Q: What surface does this minibinder cover on its target, a nucleic acid-binding protein from Streptomyces?

A: It covers a helical face that mixes hydrophobic side chains with arginines, along with a long neighbouring loop rich in aromatic residues. All the structures and binding outcomes here are predicted, and none is measured.

Q: The target sequence is: MATYDYPDDLLTAQQDLTQVRADLAALITALPYSVEPMEAWQRPDGCWQSTPRSYPDSPGWSEQEQKDVTALRDKERDLATAIVTHDFWNHVAQAELSEARSQLKHALGREDGEGRKEQ

The 83-residue starting binder is: SLSLKEIVIEVEPDEESLLKAIENVPELSEKAKKKLKKLIKKELKKGNFNFSLKDDDDILIGFHVMNSPNSMKAYFYVLEEVQ

The two are predicted to dock like this:
Amino acid sequence: MATYDYPDDLLTAQQDLTQVRADLAALITALPYSVEPMEAWQRPDGCWQSTPRSYPDSPGWSEQEQKDVTALRDKERDLATAIVTHDFWNHVAQAELSEARSQLKHALGREDGEGRKEQ
Amino acid sequence: SLSLKEIVIEVEPDEESLLKAIENVPELSEKAKKKLKKLIKKELKKGNFNFSLKDDDDILIGFHVMNSPNSMKAYFYVLEEVQ
């Protein structure tokens, strides 16, 4: 539960940032593991304590896929910038800033963002 | 005034190289470096080369991607006081 009265535009920006991050994560998970085309290869080193050791051919990312990733990254950056530089933070005590910024993400768990926009 | 500084790291595609590069980023606090290394280890243990790192107090945006057989790129944005 938030202890700060966040302005609506700041809450909206945080909601949009969360959505953009979800969209970006979904996109990069669906894309091949490499941006450039790569022939199948095998990692010789087992010191990572991880798997896998072999990787299939990767077709790389198409020009459109690269543009789509760039667009989402640009949106993420712009939204993060708007949030970080918001005037609201000038009204928060220095000692509380870290907590206030962190709690903003939790404030969205209480917001009704769907019904009002459909009106 | 505050602004976001973009930090781009390009390393060989292995965990040790990435973690070493993170340790050498002067704009990151020691707290941020520890959090980043923990998150990166978790994702690489799962076998994920393409992932976006969540924002936290000291790192606003992180993005990691396999670029080529000899290159991974990681992107971070950190707050910076601009004169």

How do they fit together?

A: The binder's third strand runs across both regions. F63 lies against the target's helices, while M66 and N67 make backbone hydrogen bonds with the target's V35 and E36. Each step mutates the best binder so far, called the reference, and is judged against it.

Q: What does the first step, F63W+M66I, do?

A: The modelled interaction gets weaker. The bulkier tryptophan still reaches target L24 and I28 but exchanges R73 for A25. Isoleucine only grazes the target loop, losing methionine's backbone bond to V35, and the binder shifts. Either mutation could be responsible.

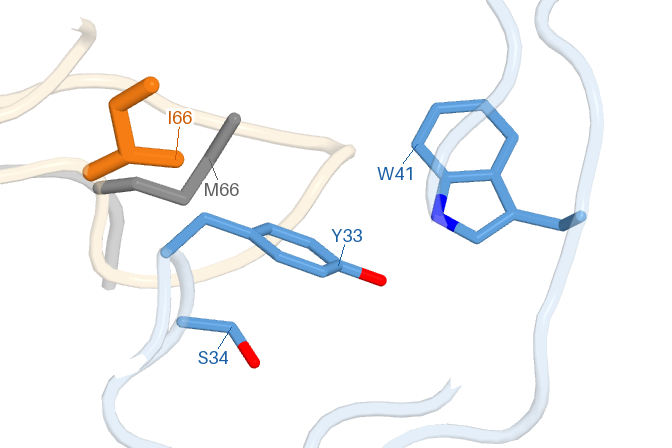
M66I is shown near target Y33, S34 and W41, with the old side chain gray, the new one orange and target residues blue. Only one of the repeated predictions is pictured each time, with dashes for its possible hydrogen bonds; the discussion ignores those that don't recur across predictions.

Q: And P13S+M66V?

A: The modelled interaction becomes much weaker. Originally the backbone of P13, in a binder loop, bonds to target R43, and M66 rests on target Y33. The mutant cannot be placed reliably, so there are no new contacts to interpret.

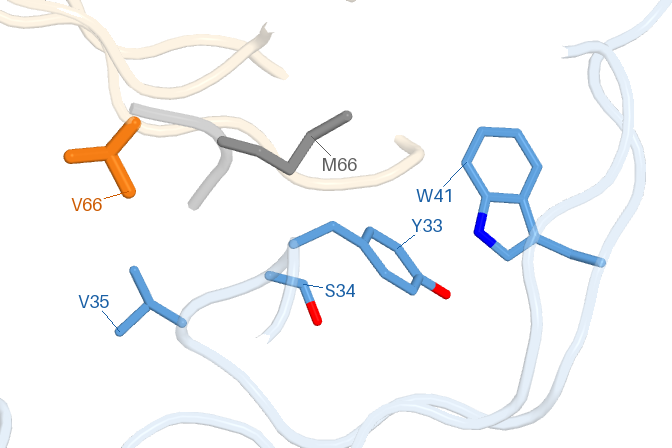
M66V is shown with target Y33, S34, V35 and W41.

Q: What about S68W, at the end of the third strand?

A: It weakens the modelled interaction. Tryptophan keeps serine's contact with target E36 and adds V35, but binder E6 loses its salt bridge to target R73, and binder N50 lets go of target P32 and Y33. Fitting the large ring may disturb contacts farther away.

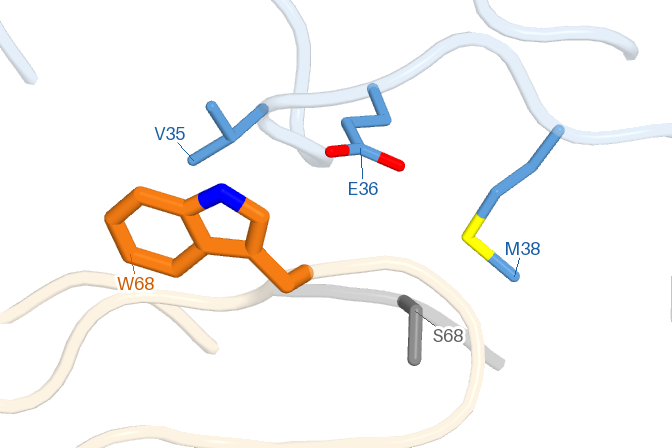
S68W appears beside target V35, E36 and M38.

Q: How does F49P+P69K, in two binder loops, fare?

A: The modelled interaction gets stronger, and this becomes the reference. Proline keeps phenylalanine's contact with target Y33 but drops Y55, while lysine takes over against target M38. Elsewhere, binder D58 gains a salt bridge to target R21, binder K54 approaches that same arginine despite their like charges, and the E6 bridge disappears. Neither mutation can be credited separately.

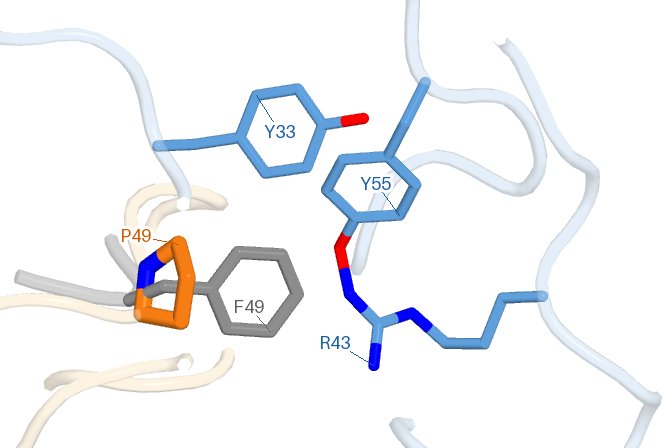
F49P is drawn with target Y33, R43 and Y55.

Q: With those carried forward, what comes of D56E+F63Y?

A: A much weaker modelled interaction. In a binder loop, D56 makes a backbone bond to target K105, which glutamate only brushes. F63 nestles among target L24, I28, V69 and R73, whereas tyrosine just skims I28. Its hydroxyl may suit that largely hydrophobic patch poorly, though both positions lose contact.

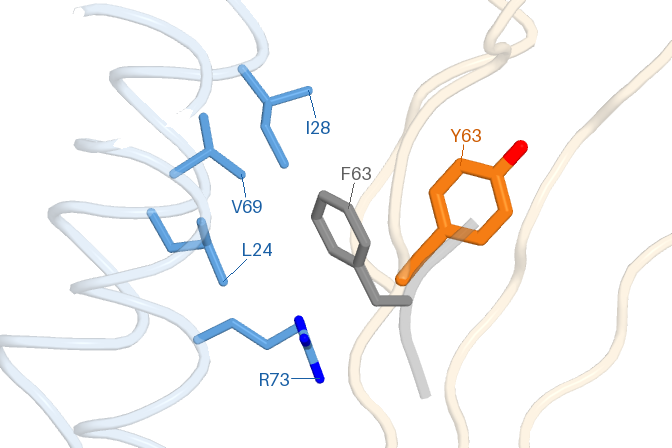
F63Y is shown among target L24, I28, V69 and R73.

Q: What happens with Y77R, on the fourth strand?

A: The modelled interaction weakens sharply. The binder's tyrosine hydrogen-bonds to target R73 and leans on target R77, and without it no dependable binding position emerges. Placing a positive charge beside two arginines plausibly causes repulsion.

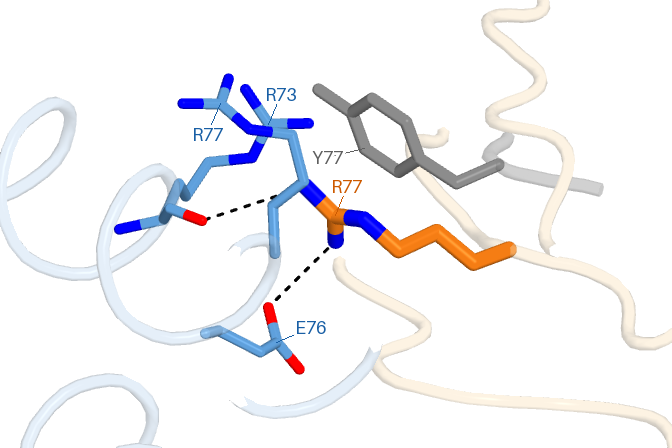
Binder mutation Y77R is shown with target R73, E76 and R77.

Q: And E15R+I61V?

A: This step leaves the modelled interaction far weaker. E15, in the binder's first helix, touches target W48, but arginine finds no stable partner. On the third strand, valine gives up isoleucine's contact with target E76 for A80 and a backbone bond to R21. The binder moves and its D58 loses the bridge to target R21, with the blame unresolved between the mutations.

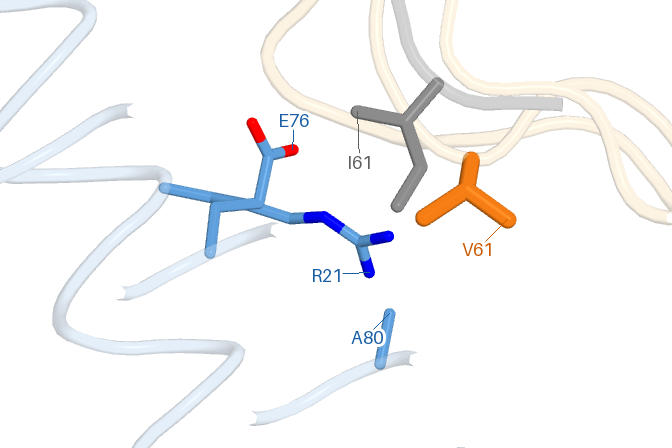
I61V appears with target R21, E76 and A80.

Q: What does E15D do?

A: It strengthens the modelled interaction and joins F49P+P69K in the reference. Aspartate keeps the negative charge on a shorter side chain and still touches target W48, while binder L79 gains contact with target T81. These small differences do not clearly explain the gain.

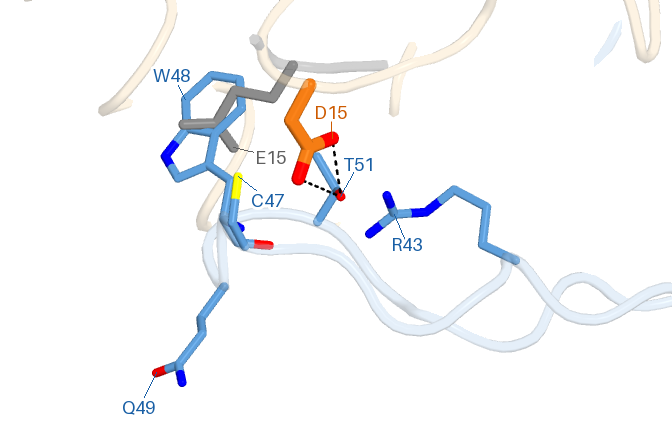
E15D is shown near target R43, W48 and T51.

Q: How about S68D+Y75N?

A: The modelled interaction gets much weaker. Residue 68 moves from target E36 to M38, possibly because the two acids repel. On the fourth strand, asparagine hydrogen-bonds to target R73 where the tyrosine ring lay against it. The whole binder shifts, and the mutations' effects cannot be separated.

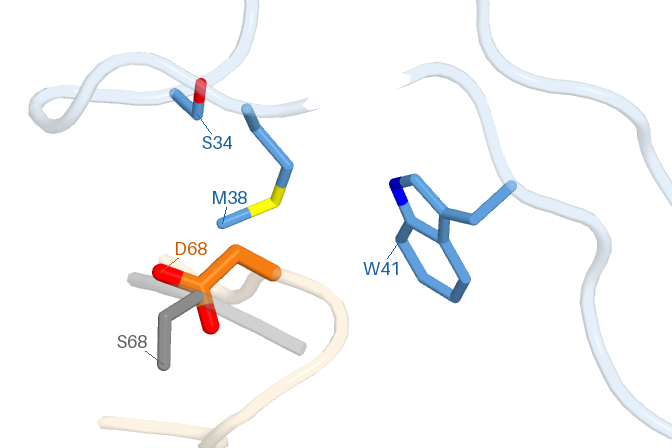
S68D is shown with target S34, M38 and W41, with the old binder overlaid on the new pose.

Q: What does F63Y do alone?

A: It makes the modelled interaction much weaker. Tyrosine stays against target L24, I28 and R73 and adds a hydrogen bond to R73, but loses V69. Binder K54 also leaves target R21. In this setting, the new bond apparently does not repay the cost of accommodating a hydroxyl.

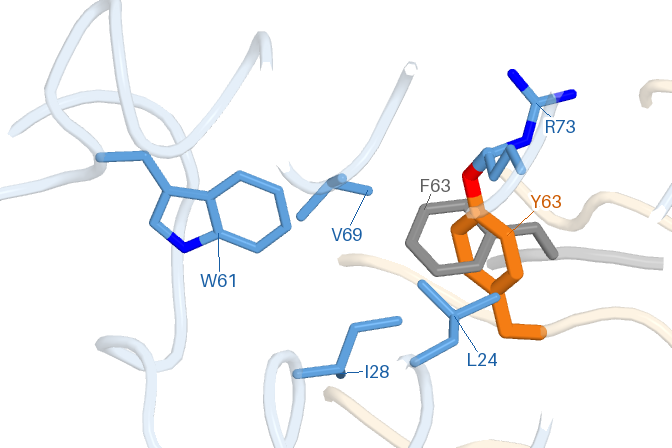
F63Y is drawn with target L24, I28, W61, V69 and R73.

Q: And D15E+N67K?

A: The modelled interaction comes out far weaker. Residue 15 reverts to the less favored glutamate, still touching target W48. N67 holds target E36 through both a backbone pairing and a further hydrogen bond, while lysine pairs with target V35 instead and touches S34. That suggests a slipped strand alignment, although both mutations may contribute.

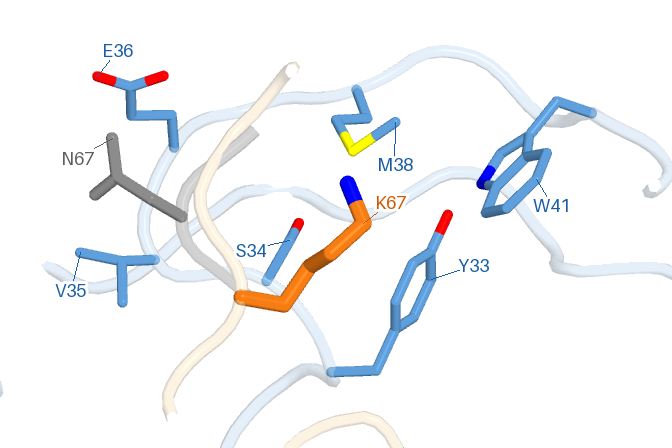
N67K appears near target S34, V35 and E36.

Q: What about V65D, in the middle of the third strand?

A: The modelled interaction is greatly weakened. Valine's contact with target W61 gives way to a salt bridge with target R73, and binder N50 loses its bond to the backbone of target P32. Here the charge pair may not make up for the lost hydrophobic contact and the cost of stripping water from aspartate.

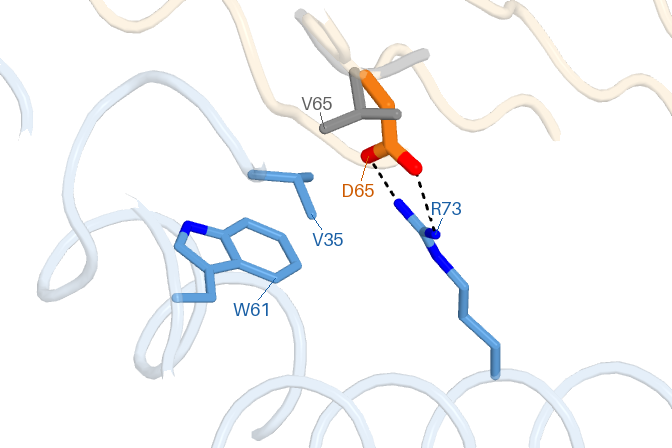
V65D is shown with target V35, W61 and R73.

Q: How does K54D, on the second strand, turn out?

A: The modelled interaction gets weaker. Aspartate replaces a like-charge encounter with target R21 by a salt bridge, which looks attractive locally. However, binder D58 loses its own bridge to that arginine, so the new acid may simply displace a useful partner.

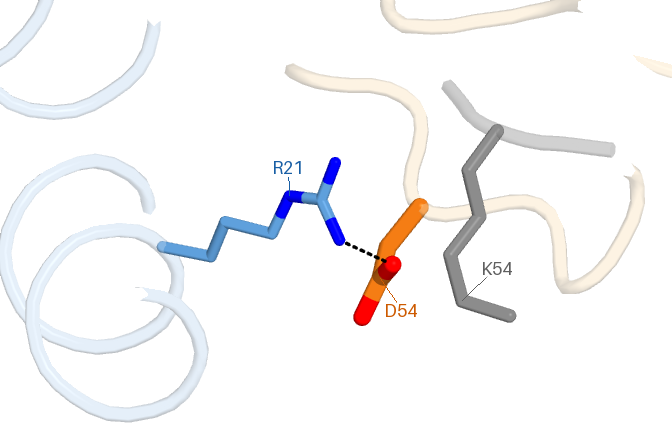
K54D is shown beside target R21, with the old binder superimposed on the new pose.

Q: What follows from V65D+N67K?

A: A large weakening of the modelled interaction. Aspartate again trades target W61 for a bridge to R73. Lysine touches target V35 and keeps the backbone pairing with E36, but lacks asparagine's additional hydrogen bond. Binder D58 also loses a bridge to target K105.

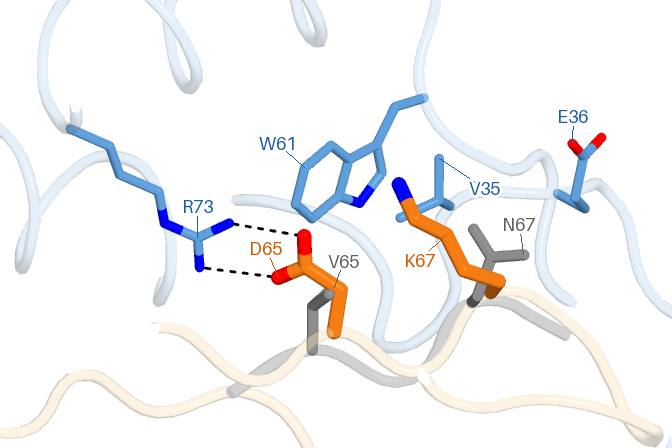
V65D+N67K is drawn with target V35, E36, W61 and R73.

Q: And F63Y+N67K?

A: That pair weakens the modelled interaction. Tyrosine retains all of phenylalanine's neighbours, while lysine again keeps the backbone pairing with target E36 without the extra bond. Binder D58 loses its bridges to target R21 and K105, which may add to the cost.

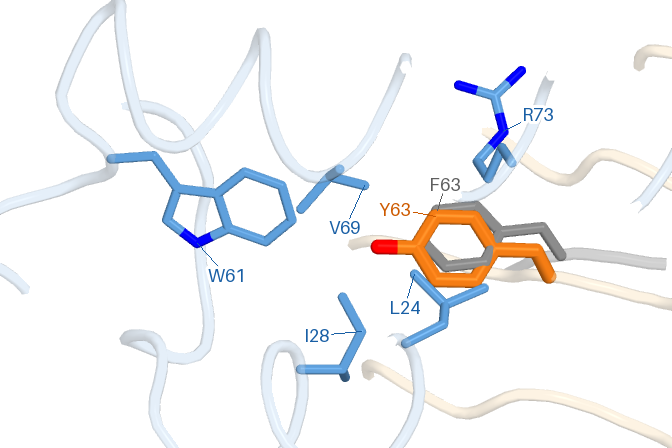
F63Y appears among target L24, I28, W61, V69 and R73.

Q: What does D58N+F63Y do?

A: The modelled interaction becomes much weaker. Neutral asparagine cannot maintain the binder loop's salt bridges to target R21 and K105, and tyrosine loses target V69. Binder E6 gains bridges to target R73 and R77, evidently without compensating. Since F63Y alone is already costly, the share due to D58N is uncertain.

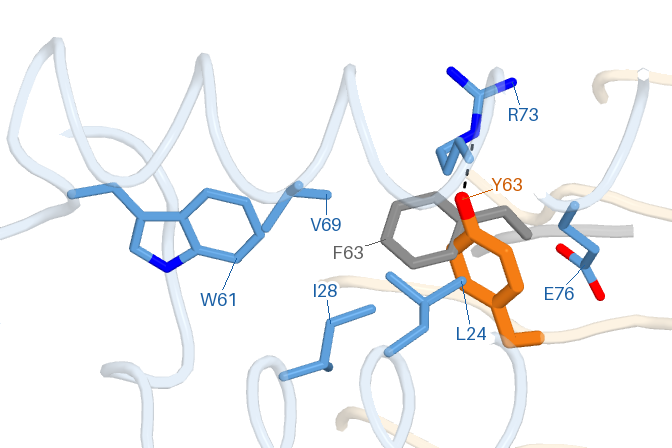
F63Y is shown near target L24, I28, V69, R73 and E76.

Q: What about N67K by itself?

A: The modelled interaction weakens greatly. Both bonds to target E36 disappear, the backbone pairs with target V35, and the binder shifts. This isolated change suggests that asparagine helps keep the strand aligned with the target loop.

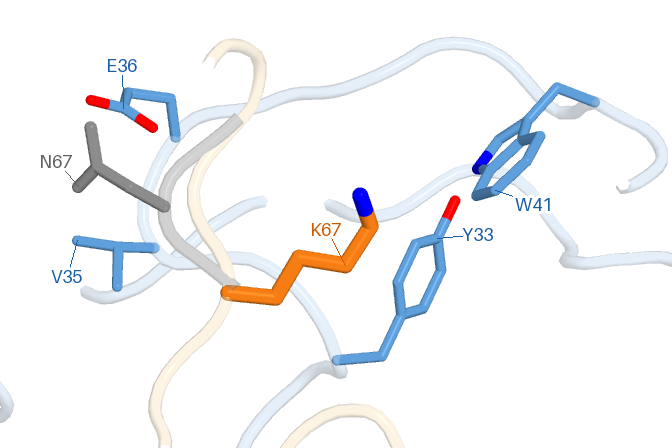
N67K is drawn with target Y33, V35, E36 and W41.

Q: And F63Y+V65D?

A: The modelled interaction gets stronger, making this the new reference. Tyrosine leaves target L24, I28 and V69 to lie along R73 and E76, hydrogen-bonding to the backbone of R73 and to E76. Aspartate exchanges target W61 for the R73 salt bridge. Each mutation alone is strongly unfavorable on the same reference, so the benefit belongs to the pair. Perhaps aspartate holds the arginine in a position that lets tyrosine satisfy its hydroxyl.

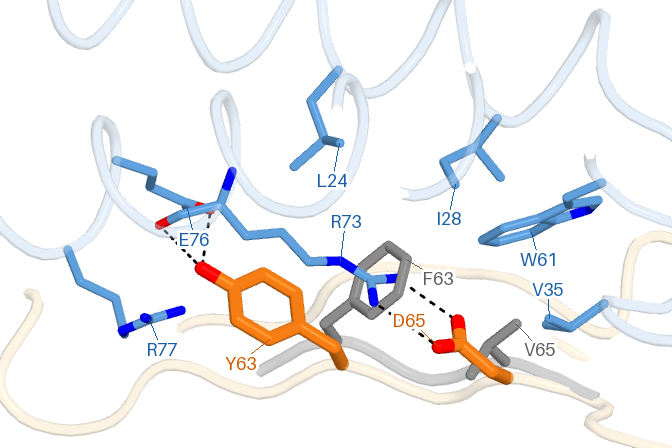
F63Y+V65D is shown with target L24, I28, W61, R73 and E76.

Q: Which design is best overall?

A: The one carrying E15D+F49P+F63Y+V65D+P69K, whose modelled interaction is much stronger than the starting binder's and whose interface is confidently predicted. Its sequence is: SLSLKEIVIEVEPDDESLLKAIENVPELSEKAKKKLKKLIKKELKKGNPNFSLKDDDDILIGYHDMNSKNSMKAYFYVLEEVQ

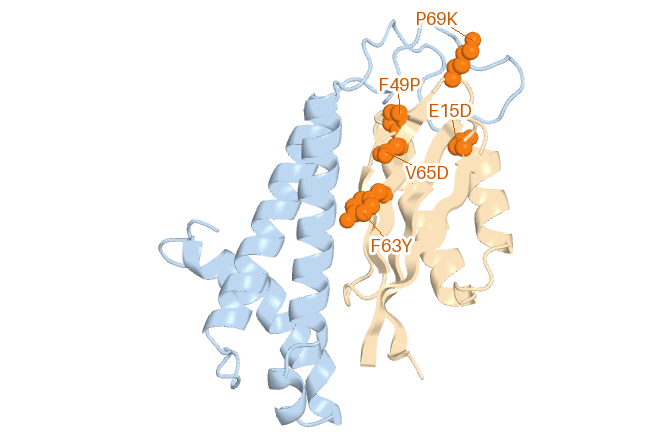
The whole final complex is shown with the target pale blue, the binder pale orange and side chains that differ from the start as orange spheres.

Q: So what does this target want from a binder?

A: The predictions favor a third strand that grips both the helical face and the loop. Around target R73 and E76, they prefer binder Y63 and D65 together. The hydrophobic pair F63 and V65 comes next, and mixing the two arrangements does poorly. Along the loop, they favor M66 against target Y33 and W41, with M66 and N67 pairing their backbones to target V35 and E36, followed by a small serine at 68.

Around that core, the favored binder offers acidic D58 to target R21, aromatic Y77 and aliphatic I61 to target R77, and P49 to target Y33. Support for D58, I61, M66, P49 and K69 comes only from contacts and combined mutations. Aspartate is preferred to glutamate at 15, although binder E16 is what touches target W48 in the final model.

The predictions argue against lysine at 67, tryptophan at 68, arginine at 77 and aspartate at 54, and less certainly against isoleucine or valine at 66. They also favor judging any new salt bridge or hydrogen bond together with its neighbours and the contacts it displaces.